Nanobody variants against a cyanobacterial REase AHJR-like domain-containing protein

An aspartate sits at the heart of the binding site on this REase AHJR-like domain-containing protein from Cyanobacteriota. It projects from a helix that also carries glutamates, an arginine and several hydrophobic side chains, and the surrounding surface is largely acidic. The binder is a 122-residue nanobody. All structures and binding changes described here are computed predictions, not measurements.

Target sequence: MTAKLIHDTSVSKIAEKYRQAGYRVFVEPEPEDIPFDLGTYRPNLIAKRNEAEGYIIEFNGSGRQTSIERLREIAEIVSQHTGWRFLLITEEDALLKDNSPEVNLLSWQQIFSIKSQSERLISLGENEGAFLLLWVIIEALLRRRAEDVSIPIERFPTVSLIKHMYSQGEFSIEEYDRAMLLKSLRNRFIHGFQTPEINESVSELLALVNELISLWAPQASGS

Starting nanobody: EVQLVESGGGLVQPGGSLRLSCAASGFTFSYSFMSWVRQAPGKGLEWVADIAIYTGYTYYVDSVKGRFTISRDNAKKSLYLQMNSLRAEDTAVYYCARKRYRRWGGPYIDHRGQGTLVTVSS

In the starting model, CDR2 lies against that aspartate, target D177. CDR1 spans the same helix and reaches target E200, S201 and E204, while CDR3 meets target E174, E175 and the preceding loop. Every replacement is in the binder and is made on the baseline, meaning the best design so far.

1. Y54F/W104G changes two loops together. In CDR2, Y54 rests against target D177, M180 and L181 and makes a backbone hydrogen bond to D177, while W104 in CDR3 covers target Q168 and G169. If both replacements are engineered into the binder, the target is predicted to find it a looser partner. The variant has no reliable pose, and the loss of the hydroxyl cannot be separated from that of the indole. The starting design remains the baseline.

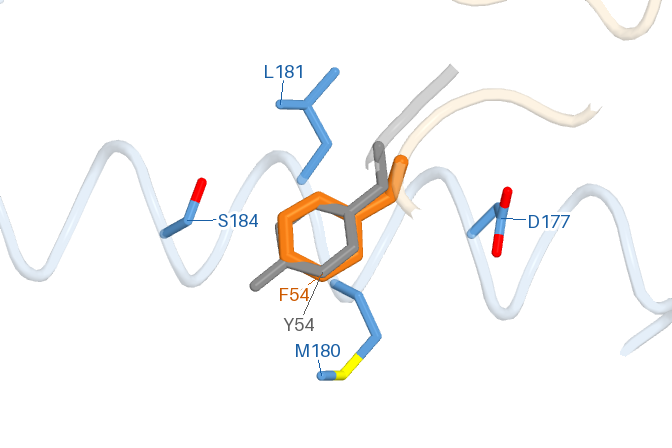
Y54F is shown beside target D177, M180, L181 and S184, with the old side chain gray, the new one orange and target residues blue. The close-ups each come from a single predicted structure, whose polar contacts are dashed; a bond that most other predictions lack is treated as absent in the text.

2. F33Y adds a hydroxyl to a CDR1 ring that touches target I173, E174 and D177. The replacement is expected to render the binder more potent at binding than the baseline. Y33 gives up I173 but hydrogen-bonds to D177, and binder I53 gains contact with target R178. Offering the carboxylate a donor plausibly helps in this setting. F33Y is carried forward.

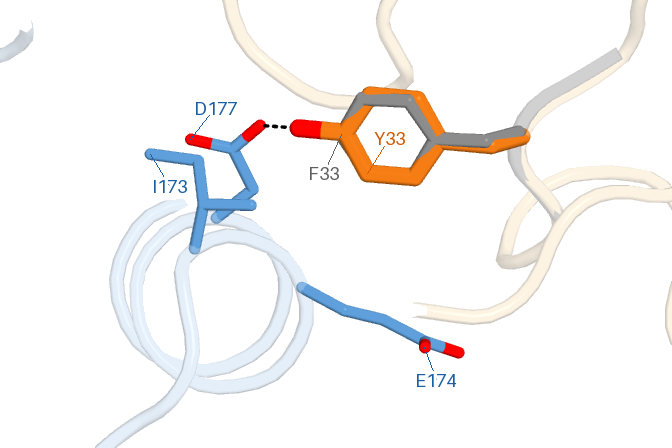
F33Y is shown with target I173, E174 and D177.

3. Y31H puts a smaller ring in CDR1, where the tyrosine lies among target R178, L181, L182, S201 and E204 and hydrogen-bonds to S201. When it is modeled, the complex is greatly destabilized. No dependable pose emerges to show why, and the baseline stands.

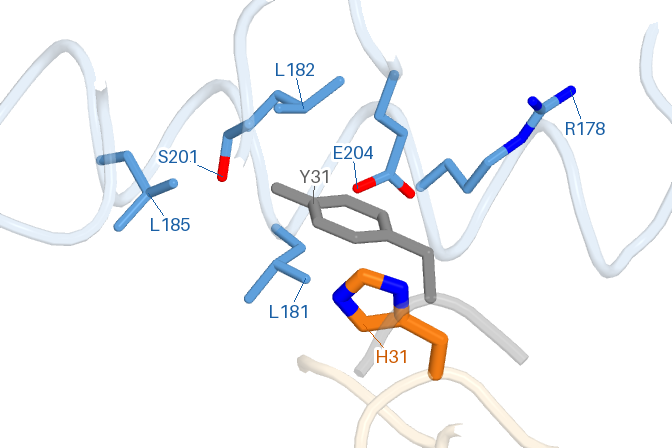
Y31H is shown among target R178, L181, L182, S201 and E204.

4. Y31H/K99T pairs the same replacement of that tyrosine with one in CDR3, where K99 has no steady target contact. This variant is predicted to bind more strongly than the baseline. H31 keeps the tyrosine's partners and adds a backbone hydrogen bond to target R178, while T99 only grazes target E174. Binder I53 and Y54 gain backbone hydrogen bonds to target D177, and Y54 shifts its packing from D177 to target S184. Only K99T separates this from variant 3, so it accounts for the recovery, perhaps by letting the loops settle differently. Whether histidine beats tyrosine alongside T99 is untested. Both replacements join the baseline.

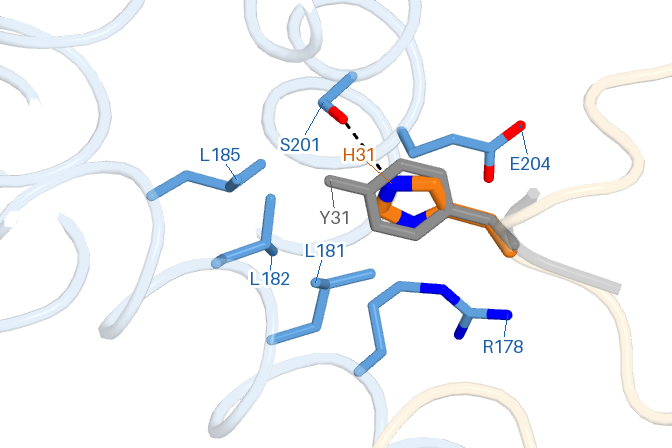
Y31H, from Y31H/K99T, is shown among target R178, L181, L182, S201 and E204.

5. Y101M replaces a CDR3 tyrosine that leans on target I173 and E174 and makes a backbone hydrogen bond to E174. In the prediction, the variant performs far worse than the baseline. Its placement is uncertain, but a flexible thioether may be a poor substitute for a broad, rigid ring.

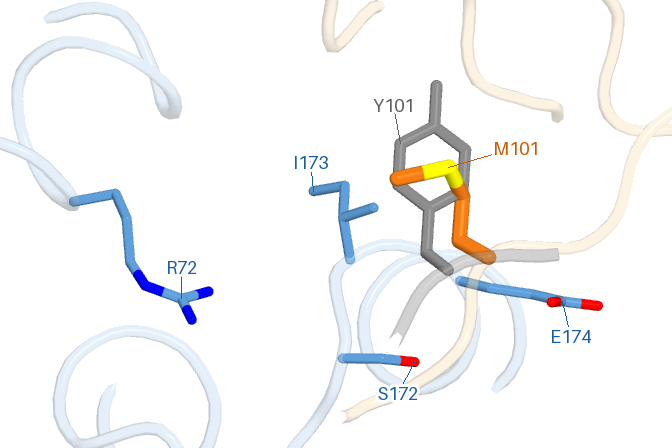
Y101M is shown with target R72, S172, I173 and E174.

6. R103M removes a charge from CDR3. R103 forms salt bridges with target E175 and E211, hydrogen-bonds to the backbone of target E170 and lies along E170, F171 and S172. With methionine here, the target is expected to find the binder a much looser partner. The new contacts are unresolved, although methionine cannot supply the salt bridges, which likely matters.

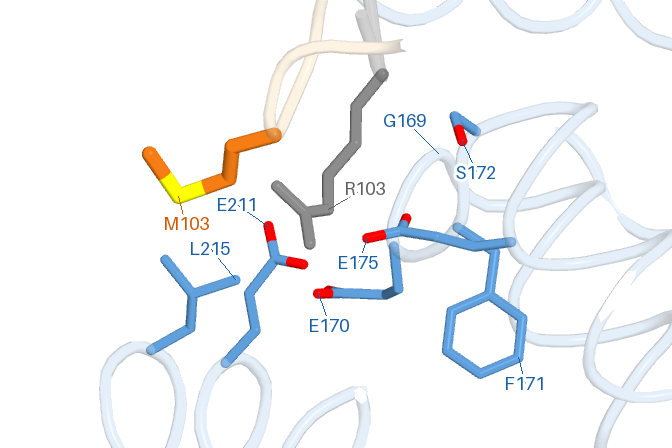
R103M, laid onto the earlier design's pose, is shown near target E170, F171, S172, E175 and E211.

7. I53T makes a CDR2 side chain smaller and polar. I53 sits against target D177 and R178, with a backbone hydrogen bond to D177. The replacement is predicted to render the binder less potent at binding. T53 keeps that bond and adds another to D177, but loses the packing. Binder Y33 also loses its bond to D177, and binder R103 its contact with target F171. The added bond apparently does not repay these losses, and I53 stays.

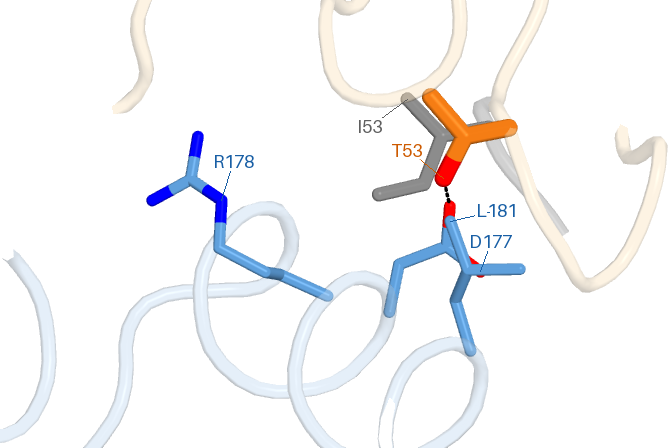
I53T is shown with target D177, R178 and L181.

8. R100A truncates a CDR3 arginine that lies against target E174 and forms a salt bridge with it. The modeled complex is strongly destabilized. The variant cannot be placed with confidence, but losing a complementary charge on this acidic surface is a likely cause.

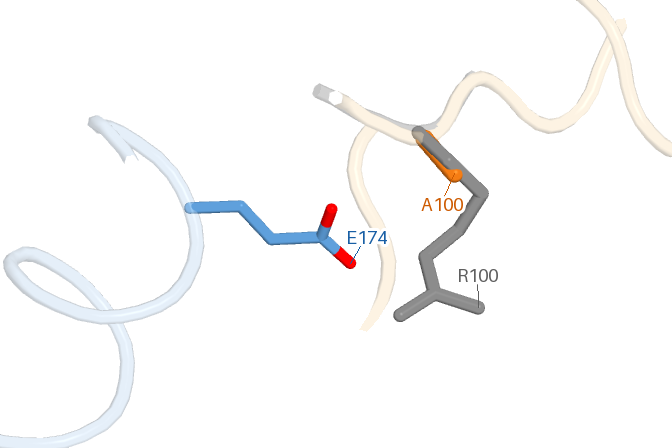
R100A, laid onto the earlier design's pose, is shown beside target E174.

9. S30N lengthens a CDR1 residue that hydrogen-bonds to target E200. The variant is computed to bind far less strongly than the baseline. It yields no trustworthy pose, and since asparagine can also donate hydrogen bonds, the known contact does not explain so large a loss.

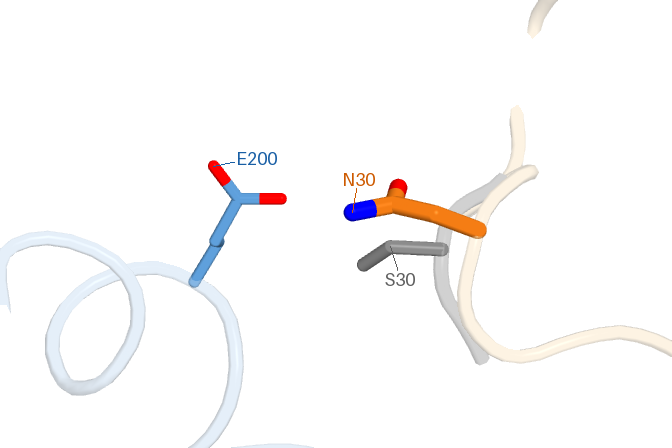
S30N is shown beside target E200.

10. Y33S keeps a hydroxyl but removes the CDR1 ring, where Y33 contacts target E174 and D177 and hydrogen-bonds to the latter. Against the target, its predicted performance is far below the baseline's. S33 merely brushes E174, which suggests that serine is too short to fill the space or reach D177.

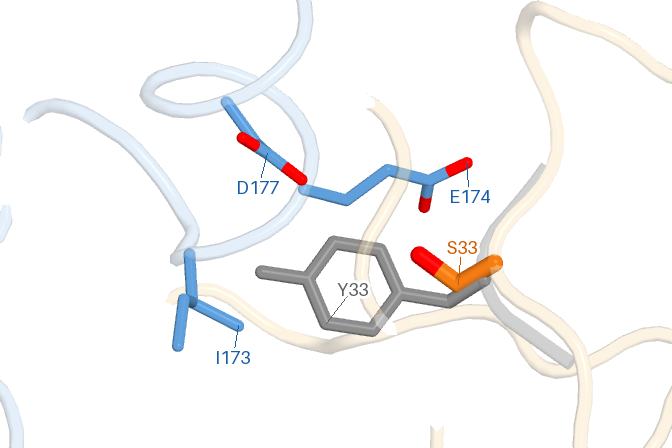
Y33S is shown with target I173, E174 and D177.

11. R103K keeps the positive charge where the CDR3 arginine bridges target E175 and E211 and follows the target loop from E170 to S172. If lysine is engineered in, the target is predicted to find the binder a far looser partner. No reliable pose results. Taken with R103M, this suggests that neither a long chain nor charge suffices, and that the site favors the reach and multiple donors of the guanidinium group.

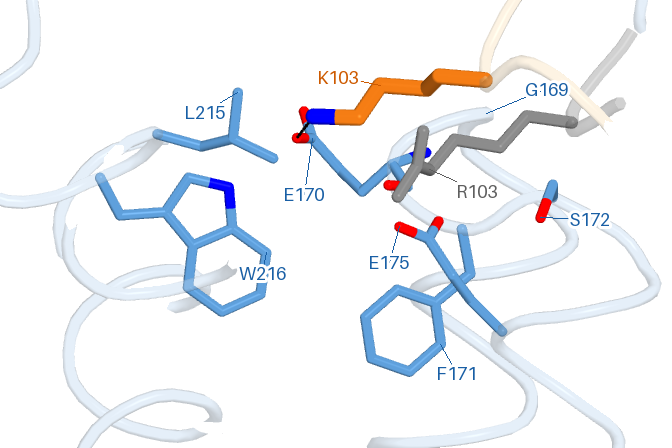
R103K is shown near target E170, F171, S172 and E175.

12. Y101D puts a carboxylate in place of the CDR3 ring that covers target I173 and E174. This is expected to leave the binder much less potent at binding. The geometry is uncertain. Repulsion from E174 may contribute, but neutral methionine also fares badly, so loss of the ring is the simpler shared explanation.

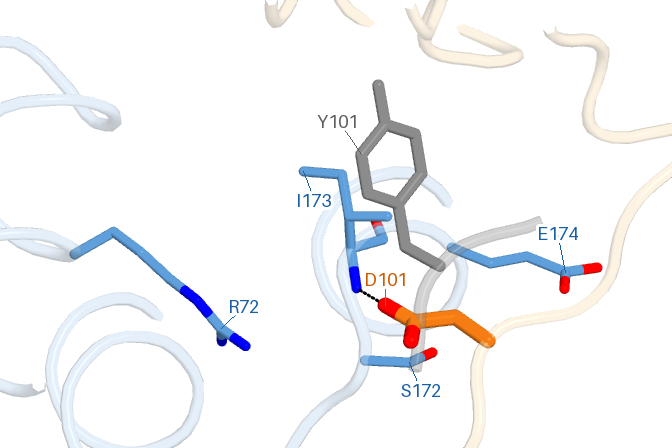
Y101D is shown with target R72, S172, I173 and E174.

13. Y33F restores the starting CDR1 residue, removing the hydroxyl that bonds to target D177 from a ring that touches E174 and D177. When it is modeled, the complex is stabilized. F33 still contacts both and regains target I173. The preference is the reverse of that in variant 2, now with H31 and T99 present. One possibility is that the CDR2 backbone bonds to D177 make the hydroxyl dispensable, so hydrophobic contact counts for more. F33 enters the baseline.

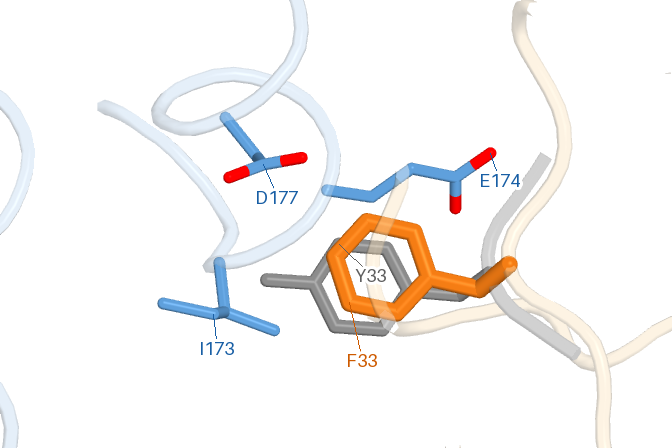
Y33F is shown with target I173, E174 and D177.

14. T28H enlarges a CDR1 residue that both touches and hydrogen-bonds to target E204. The variant is predicted to bind less strongly than the baseline. H28 keeps the bond but not the packing. Binder I53 gains contact with target L181, but binder S30 loses its bond to target E200, and binder H31 loses packing and a hydrogen bond with target R178. The bulkier ring seems to unsettle its CDR1 neighbors.

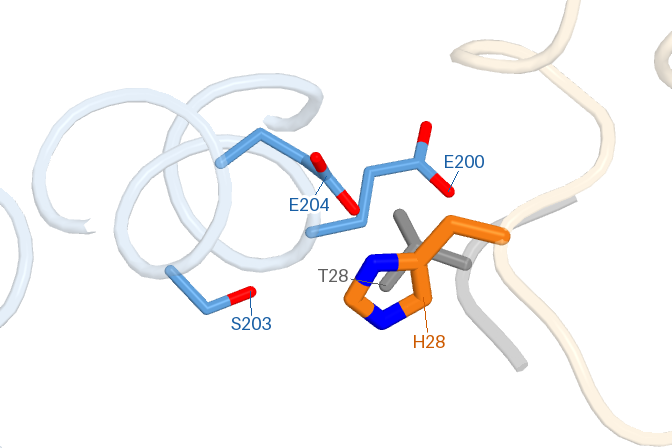
T28H is shown with target E200, S203 and E204.

15. F33K places a positive charge where the CDR1 ring meets target I173, E174 and D177. In the model, the variant performs far worse than the baseline and has no well-defined pose. As with serine, the likely cost is the missing aromatic surface, which the nearby acidic partners do not offset.

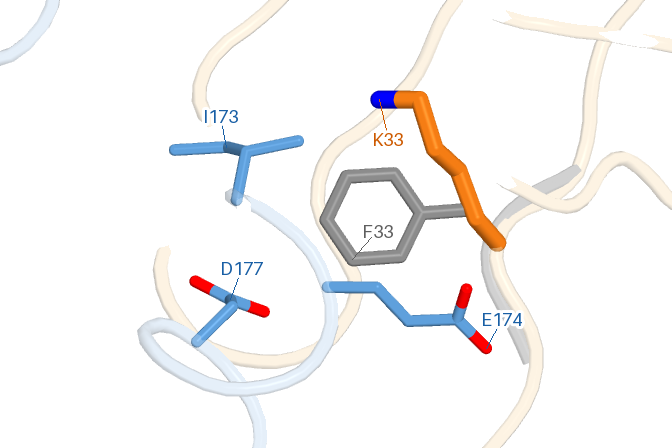
F33K, laid onto the earlier design's pose, is shown with target I173, E174 and D177.

16. H31L makes a CDR1 side chain purely hydrophobic. H31 hydrogen-bonds to target R178 and S201 and also nestles against target L181, L182 and E204. With leucine here, the target is predicted to find the binder a much looser partner. L31 retains only the backbone bond to R178 and contact with S201 and E204. This pocket probably suits a flat, polar ring, though variant 3 shows that such a ring is not enough by itself.

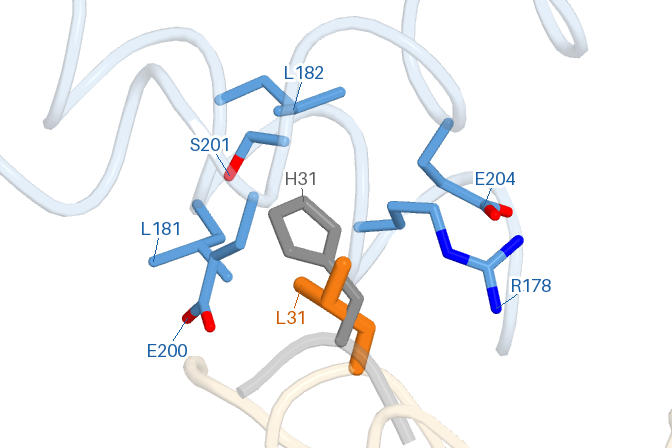
H31L is shown among target R178, L181, L182, S201 and E204.

The best design overall is variant 13, which is predicted to bind far better than the start and has a confidently modeled interface. Because position 33 returns to phenylalanine, its net change is Y31H/K99T.

Final nanobody: EVQLVESGGGLVQPGGSLRLSCAASGFTFSHSFMSWVRQAPGKGLEWVADIAIYTGYTYYVDSVKGRFTISRDNAKKSLYLQMNSLRAEDTAVYYCARTRYRRWGGPYIDHRGQGTLVTVSS

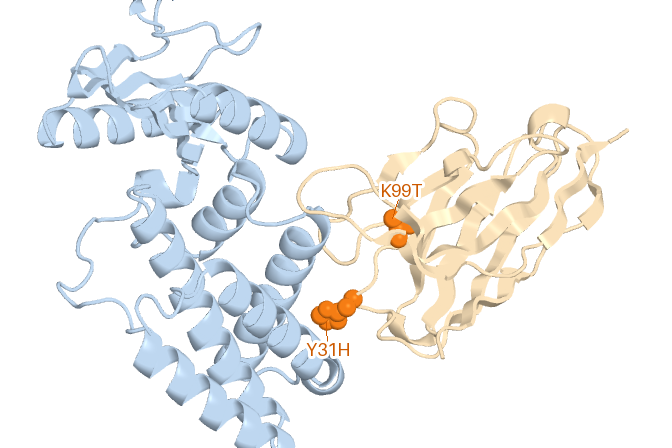
The whole final complex is shown with the target pale blue, the binder pale orange and the side chains changed by Y31H/K99T as orange spheres.

The predictions favor a binder that surrounds target D177 with backbone hydrogen bonds from I53, Y54 and T55, with isoleucine preferred to threonine at 53. In CDR3, they favor arginine at 100 for target E174, arginine specifically at 103 for target E175 and E211, and the tyrosine ring at 101. Binder Y54 and W104 are worth keeping, although they are tested only together. In CDR1, they favor small hydroxyl residues at 28 and 30, histidine at 31 provided that threonine occupies 99, and an aromatic ring at 33, with phenylalanine preferred in that background. They disfavor enlarging 28 or 30, stripping the rings from 31, 33 or 101, and trading away packing for an extra charge or hydrogen bond, even on so acidic a surface.